# Mutating a nanobody against a Burkholderia CdiI immunity protein

The starting design is a 126-residue nanobody (VHH) modelled against a CdiI immunity protein domain-containing protein from Burkholderia. All structures and changes in binding described here come from computation, not measurement.

Target sequence: MDTKHVELDQFISIYFGQDFDLFGNTIPEIVADYVSSSTEAERKKLLFDIDEFISLHPTDMEDAFENQFGKWFGVDLWGHTAKSFLEEIKRLLP

Starting nanobody: QVQLVESGGGPVEAGGSLRLSCAASGRTDDIKYMAWFRQAPGKEREFLSVLNWNTGRTSIADSVKGRFTMSRDPAKITVYLQMNGLKPEDTAVYYCAAASNPGSLLYYPGSDGADWGQGTQVTVSS

In silico complex, binder last:
Amino acid sequence: MDTKHVELDQFISIYFGQDFDLFGNTIPEIVADYVSSSTEAERKKLLFDIDEFISLHPTDMEDAFENQFGKWFGVDLWGHTAKSFLEEIKRLLP
Amino acid sequence: QVQLVESGGGPVEAGGSLRLSCAASGRTDDIKYMAWFRQAPGKEREFLSVLNWNTGRTSIADSVKGRFTMSRDPAKITVYLQMNGLKPEDTAVYYCAAASNPGSLLYYPGSDGADWGQGTQVTVSS
């Protein structure tokens, strides 16, 4: 199925990629840097993408997240599941 | 727009050092990230380093880690690339870039979302 979550994909790839420590060492620090360098429209699109991802994967979220991001992004290494990670990002967005 | 002027390039013998500078002017309020790239003849542009302007944090490409260091001077709105242990393989045109969004430098390099300098030539002889 079409899983184009462009802003979510770019967000994870940039801020939680190999250069994550450019932005901070904790999820709150990294998200604060994203907020300082993004527009309101970008932040609203990110929230929409997160909500849409969650709604499309009510029973398979962890597998879907792993299939899309797991080759390079170890969400468990950040102390989270896919669900808890996405909800933490939402909590930190203004 | 932001104008970026690189300097400090030139010929150098293998094993030598150079310090490149990139001074920013114009609408510098929008700068959040500055970066160094290089392009050797016949090769794609290669990311080297990026600096978070607000915090001073940097990231360095693995290929040059331990030899190249990026730093800034906020008073002069200038970033530097210190290059040590230079090799003939480092011969390239070195470019400075600036952006308000890190994606323009880390995800879509060469996109319209960044301002670029004209480059400075570094030539490392054996």
């Amino acid at each position: 199925m079409d899983t184009k979550h462009v802003e979510l994909d770019q967000f994870i790839s940039i801020y939680f990629g190999q250069d994550f420590d450019l932005f901070g060492n904790t999820i709150p620090e990294i998200v604060a840097d994203y907020v300082s360098s993004s527009t309101e429209a970008e932040r609203k699109k990110l929230l929409f993408d997160i909500d849409e991802f969650i709604s499309l994967h009510p029973t398979d979220m962890e597998d879907a997240f792993e299939n899309q991001f797991g080759k390079w992004f170890g969400v468990d290494l950040w102390g989270h599941t896919a669900k808890s990670f996405l909800e933490e990002i939402k909590r930190l967005l203004p | 727009q932001v104008q970026l002027v690189e300097s400090g390039g030139g010929p150098v013998e293998a094993g030598g050092s150079l310090r490149l500078s990139c001074a920013a002017s114009g609408r510098t309020d929008d700068i959040k990230y500055m970066a160094w790239f290089r392009q050797a003849p016949g090769k794609e542009r290669e990311f080297l380093s990026v600096l978070n302007w607000n915090t001073g944090r940097t990231s360095i490409a693995d290929s040059v880690k331990g030899r190249f260091t990026m730093s800034r001077d906020p008073a002069k709105i200038t970033v530097y690339l210190q290059m040590n242990g230079l090799k003939p393989e480092d011969t390239a045109v070195y470019y400075c870039a600036a952006a308000s969004n890190p994606g323009s430098l880390l995800y879509y390099p060469g996109s319209d979302g960044a301002d670029w300098g004209q480059g400075t030539q570094v030539t490392v002889s054996s």

Residues are numbered sequentially along each chain, without an antibody numbering scheme. In CDR1, the binder's Y33 packs against target L22 and F23 and hydrogen-bonds to target D33, while its K32 bonds to the backbone of target S36. In CDR2, V50, N52 and R57 gather around target L22, and S59 bonds to target D19. In CDR3, P102 rests on target I14, Y15 and F23, L106 on target D19 and F23, and Y107 on target S13 and I14.

Each step mutates the reference, meaning the best design so far. Mutations always refer to the binder.

Step 1. Predicted binding strength for Y33L+N101Q+P102Y is lower than for the reference. Leucine at 33 only grazes target L22, losing the tyrosine's contacts with F23 and D33, and Q101 makes no lasting contact. Y102 keeps the proline's packing and bonds to target D33, which may not make up for the ring lost at 33.

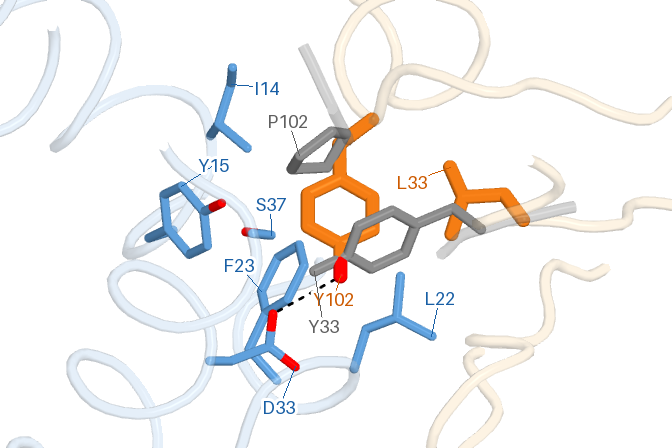
P102Y and Y33L near target Y15, L22, F23 and D33, with old side chains gray, new ones orange and target residues blue. Here and below, any dashes link polar atoms that lie close in one sampled model; the text follows the consensus of the predictions, so the two can differ.

Step 2. T55W+Y107I is expected to weaken the complex. Tryptophan replaces a threonine that brushes target L22, and gains a hydrogen bond to target D33. I107 keeps target I14 but loses S13. The lost packing or the tryptophan's bulk could be responsible.

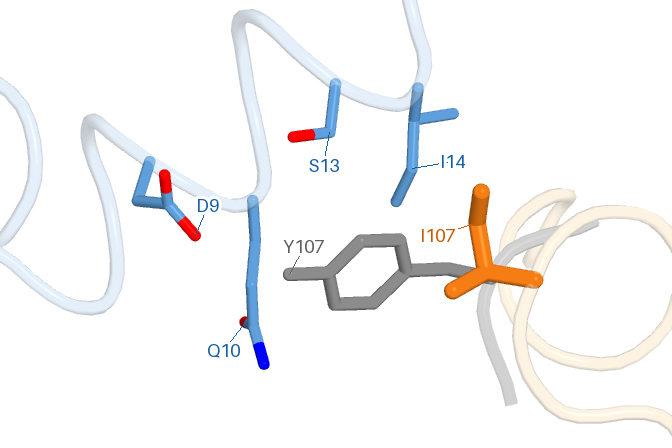
Y107I beside target Q10, S13 and I14.

Step 3. The modelled effect of N52R+G103K is to weaken binding. K103 forms salt bridges with target E7 and E42 and bonds to Q10, all beyond glycine's reach. R52 pairs with target D33 but gives up asparagine's hydrogen bond to the L22 backbone, and the binder's R57 leaves target G24. The disturbance in CDR2 may outweigh the new charge pairs.

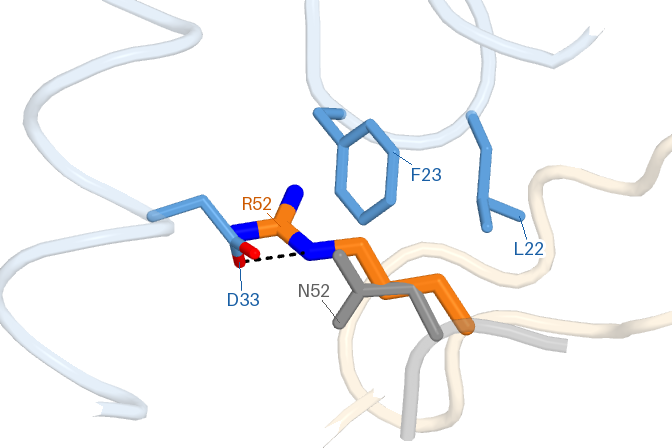
N52R with target L22, F23 and D33.

Step 4. With T55K+L106Y, the binder is predicted to hold the target less tightly. K55 gains a salt bridge to target D33 and bonds to the backbone of F23 and E29. Y106 bonds to target D19 but loses leucine's packing on F23, so the cost may lie in trading hydrophobic contact for polar bonds that compete with water.

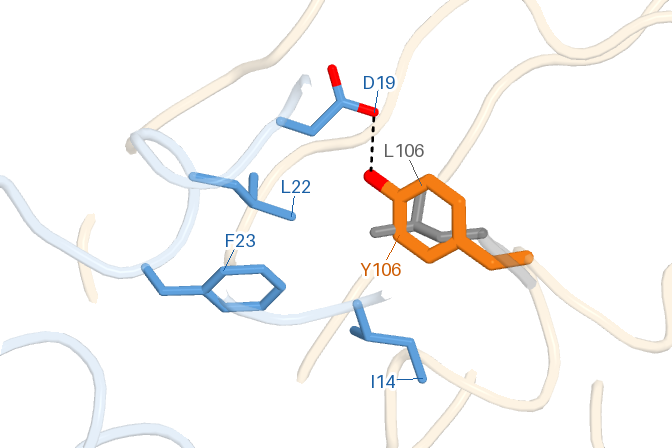
L106Y near target D19 and F23.

Step 5. According to the prediction, L51K+R57Y binds far worse than the reference. In the reference, L51 only skims target L22, whereas R57 bonds to the backbone of target D21 and packs against L22 and G24. The variant cannot be placed reliably on the target, so no new contacts are available to explain the loss.

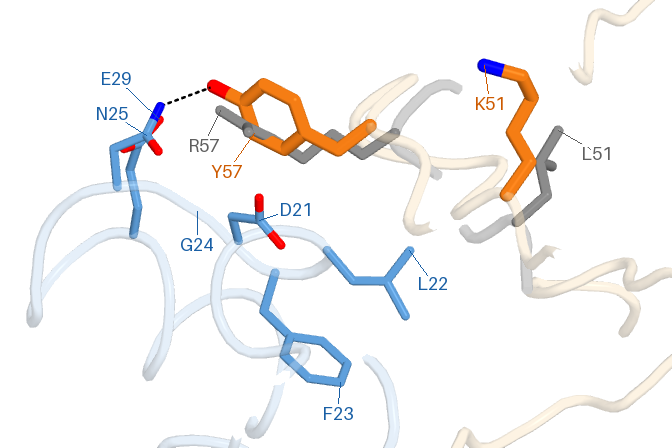
R57Y and L51K near target D21, L22 and G24.

Step 6. Computed binding strength for N52R+P102I is far below that of the reference. Again no dependable pose emerges. Both original residues are well engaged, N52 with target L22 and D33, and P102 with target I14, Y15 and F23, so either replacement could be at fault.

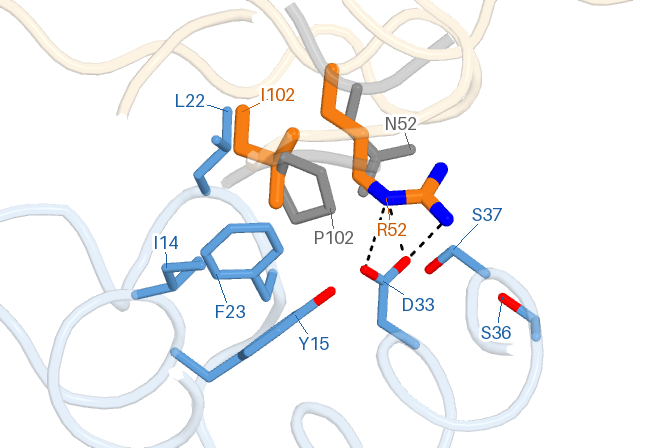
N52R and P102I near target I14, Y15, L22, F23 and D33.

Step 7. G103K+Y107R is expected to strengthen the complex. K103 again pairs with target E7 and E42, bonds to Q10 and packs on I14, this time with the binder's N52 intact. R107 abandons target S13 and I14 and merely brushes Q18. Lysine's fit to the acidic patch is the likelier source of the gain, though it is not tested alone. This variant becomes the reference.

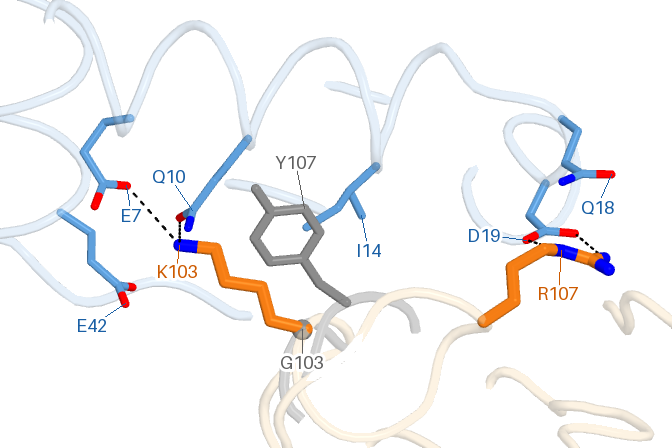
Y107R and G103K near target E7, Q10, Q18 and E42, with the old binder laid onto the new pose.

Step 8. The predicted effect of I31L+Y33R+S100Q is weaker binding. Neither L31 nor Q100 holds a contact with the target. R33 forms a salt bridge with target D33 but loses the ring's packing on L22 and F23, and the binder's P102 also slips off F23. A charge seems a poor substitute for that packing.

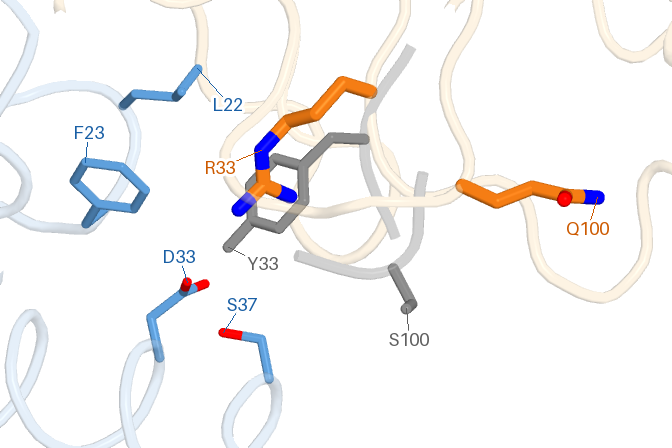
Y33R and S100Q near target L22, F23, D33 and S37.

Step 9. With N52R+N54K+S104Y, the modelled binder holds the target less tightly. Positions 54 and 104 make no stable contact before or after. R52 again trades the bond to the target L22 backbone for a salt bridge with D33. The binder's R107 gains a salt bridge with target D9, but its K103 loses target E7 and the bond to Q10.

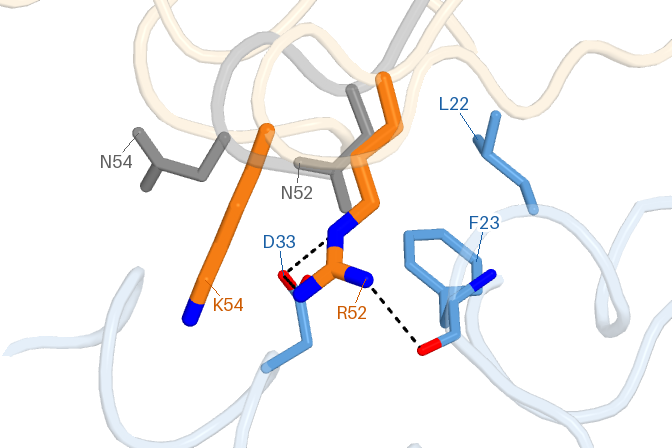
N52R and N54K near target L22, F23 and D33.

Step 10. According to the prediction, Y33F+N54K binds about as well as the reference, which is retained. F33 loses the hydroxyl that bonds to target D33 and S37 but keeps the packing on L22 and F23. K54 only grazes target S36. This suggests that the ring at 33 matters more than its hydroxyl.

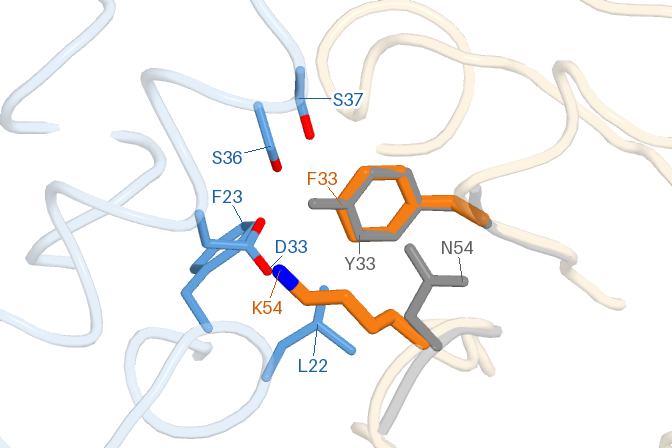
Y33F and N54K near target L22, F23, D33 and S36.

Step 11. Predicted binding strength for K32R+S104Y+R107L is higher than for the reference. R32 keeps the bond to the backbone of target S36 and adds side-chain bonding and packing there. Y104, like the serine, stays clear of the target. L107 settles on target Q10 and I14, and the binder's Y108 now engages Q10, while its K103 retains only the salt bridge to E42. Restored hydrophobic packing on I14 plausibly contributes, and all three mutations are carried forward.

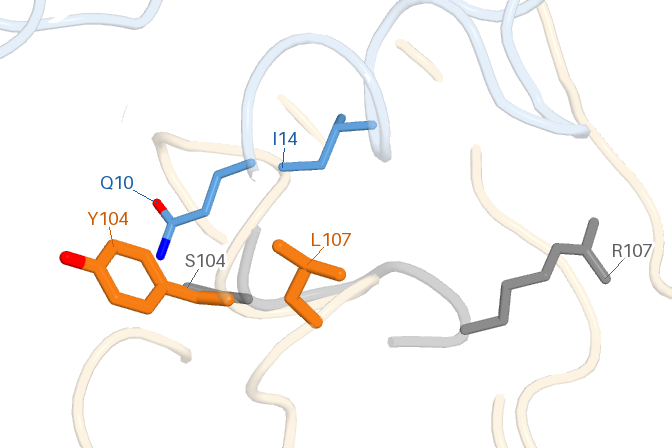
R107L and S104Y near target Q10 and I14, with the old binder laid onto the new pose.

Step 12. P102T+Y108K is expected to weaken the complex greatly. T102 keeps target F23 but loses I14 and Y15, and K108 loses tyrosine's bond and packing at target Q10. Proline's nonpolar ring, which also stiffens the loop, probably suits its hydrophobic surroundings better than threonine does.

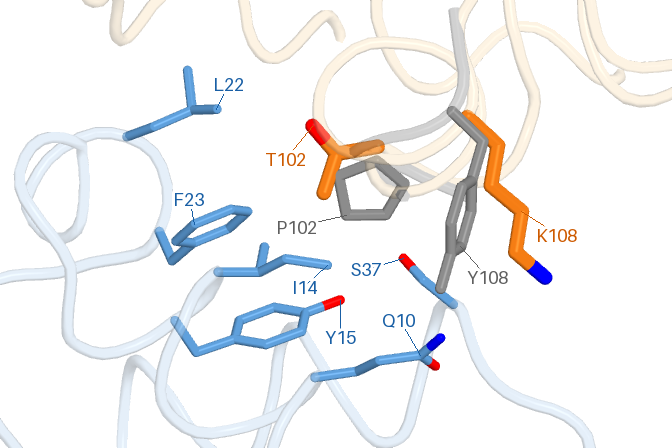
P102T and Y108K near target Q10, I14, Y15 and F23.

Step 13. The modelled effect of Y33K+S59F+K103Y is a large loss of binding. K33 exchanges packing on target L22 and F23 for polar contacts with Y15 and D33. F59 drops serine's bond to target D19 and lies against L22. Y103 gives up the salt bridge to target E42 for contacts with E7, Q10, F11 and Y34. The pose shifts and the binder's V50 and N52 leave target L22, a displacement that the new contacts apparently cannot offset.

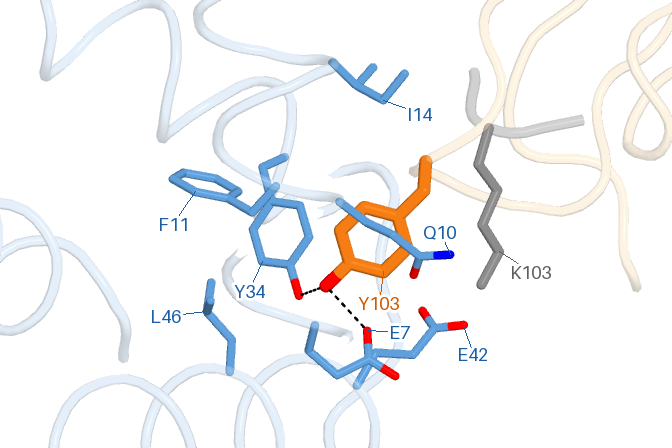
K103Y among target E7, Q10, F11, Y34 and E42.

Step 14. With Y33K+P102F+L107I, the binder is predicted to bind far less tightly. I107 meets the same target residues as leucine. K33 pairs with target D33 and keeps F23 but loses L22, while F102 gains target L22 and loses Y15. The cause may lie in these two changes, which put a charge and a bulkier ring against the hydrophobic patch.

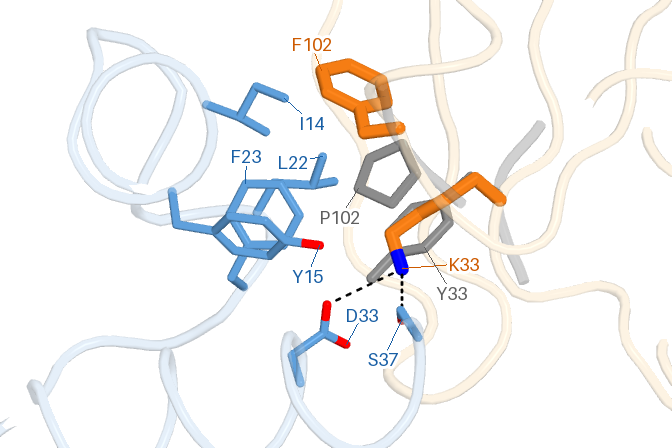
Y33K and P102F near target Y15, L22, F23 and D33.

Step 15. According to the prediction, N52R+G113Y binds far worse than the reference. Position 113 stays off the target with either residue. R52 once more pairs with target D33 and loses the bond to the L22 backbone, and the binder's Y33 loses its own bond to D33. Every variant containing N52R has fared worse, suggesting that the site needs a short polar side chain, although the mutation never appears alone.

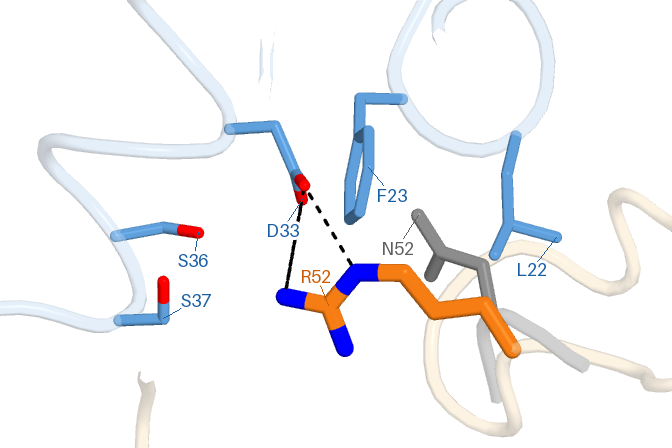
N52R near target L22, F23 and D33.

Step 16. Computed binding strength for Y33F+L51F+N101S is higher than for the reference. F33 keeps the packing on target L22 and F23, F51 only skims L22 as leucine does, and S101 loses a bond to the backbone of target S37. The new contacts come from the binder's unchanged N54, which bonds to target D33, S36 and S37. Removing the hydroxyl at 33 may free these partners for N54, which is itself replaced in step 10. The variant becomes the reference.

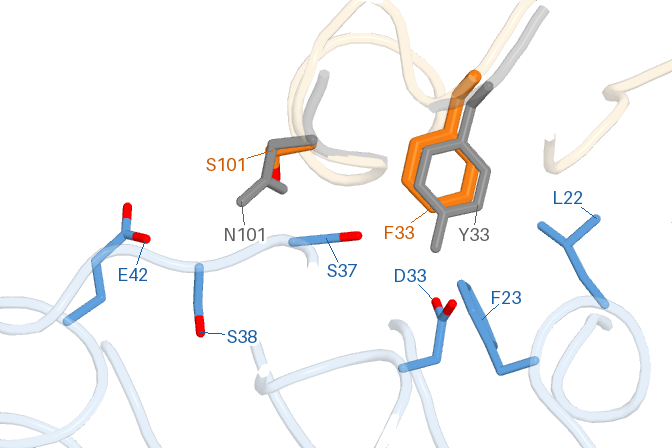
Y33F and N101S near target L22, F23, D33 and S37.

Step 17. S101Q+Y108Q is expected to leave the complex about as strong as before, so the reference stands. Q101 reaches past target S37 to bond with E42, while Q108 loses tyrosine's contacts with target Q10. The gain and loss may cancel, or both may be minor.

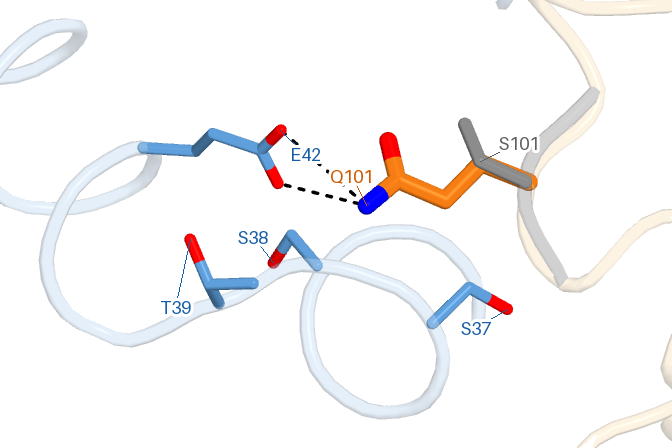
S101Q near target S37 and E42.

The best design overall is that of step 16. It differs from the start by K32R+Y33F+L51F+N101S+G103K+S104Y+Y107L and is predicted to bind far better, with a confidently modelled interface.

Final nanobody: QVQLVESGGGPVEAGGSLRLSCAASGRTDDIRFMAWFRQAPGKEREFLSVFNWNTGRTSIADSVKGRFTMSRDPAKITVYLQMNGLKPEDTAVYYCAAASSPKYLLLYPGSDGADWGQGTQVTVSS

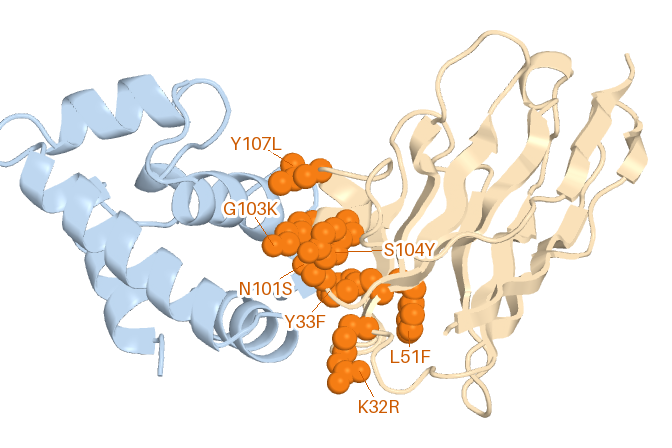
The final complex, with the target pale blue, the binder pale orange and side chains that differ from the start shown as orange spheres.

For this target, the predictions favor nonpolar cover over its I14, Y15, L22 and F23, supplied by an aromatic ring at binder position 33, valine at 50, proline at 102 and leucine at 107. Around this patch they favor short polar side chains: N52 bonding to the target's L22 backbone and D33, N54 to its D33, S36 and S37, and S59 to its D19. The binder's T55 and R57 hold the target stretch from D21 to N25, its K103 complements target E42, and its Y108 adds a possibly dispensable contact with target Q10.

The predictions disfavor replacing P102, removing the ring at 33, and reaching for target D33 with lysine or arginine from binder positions 33, 52 or 55. That salt bridge forms readily, yet every variant gaining it is predicted to bind worse. Since the mutations come in groups, these preferences remain inferences about the individual positions.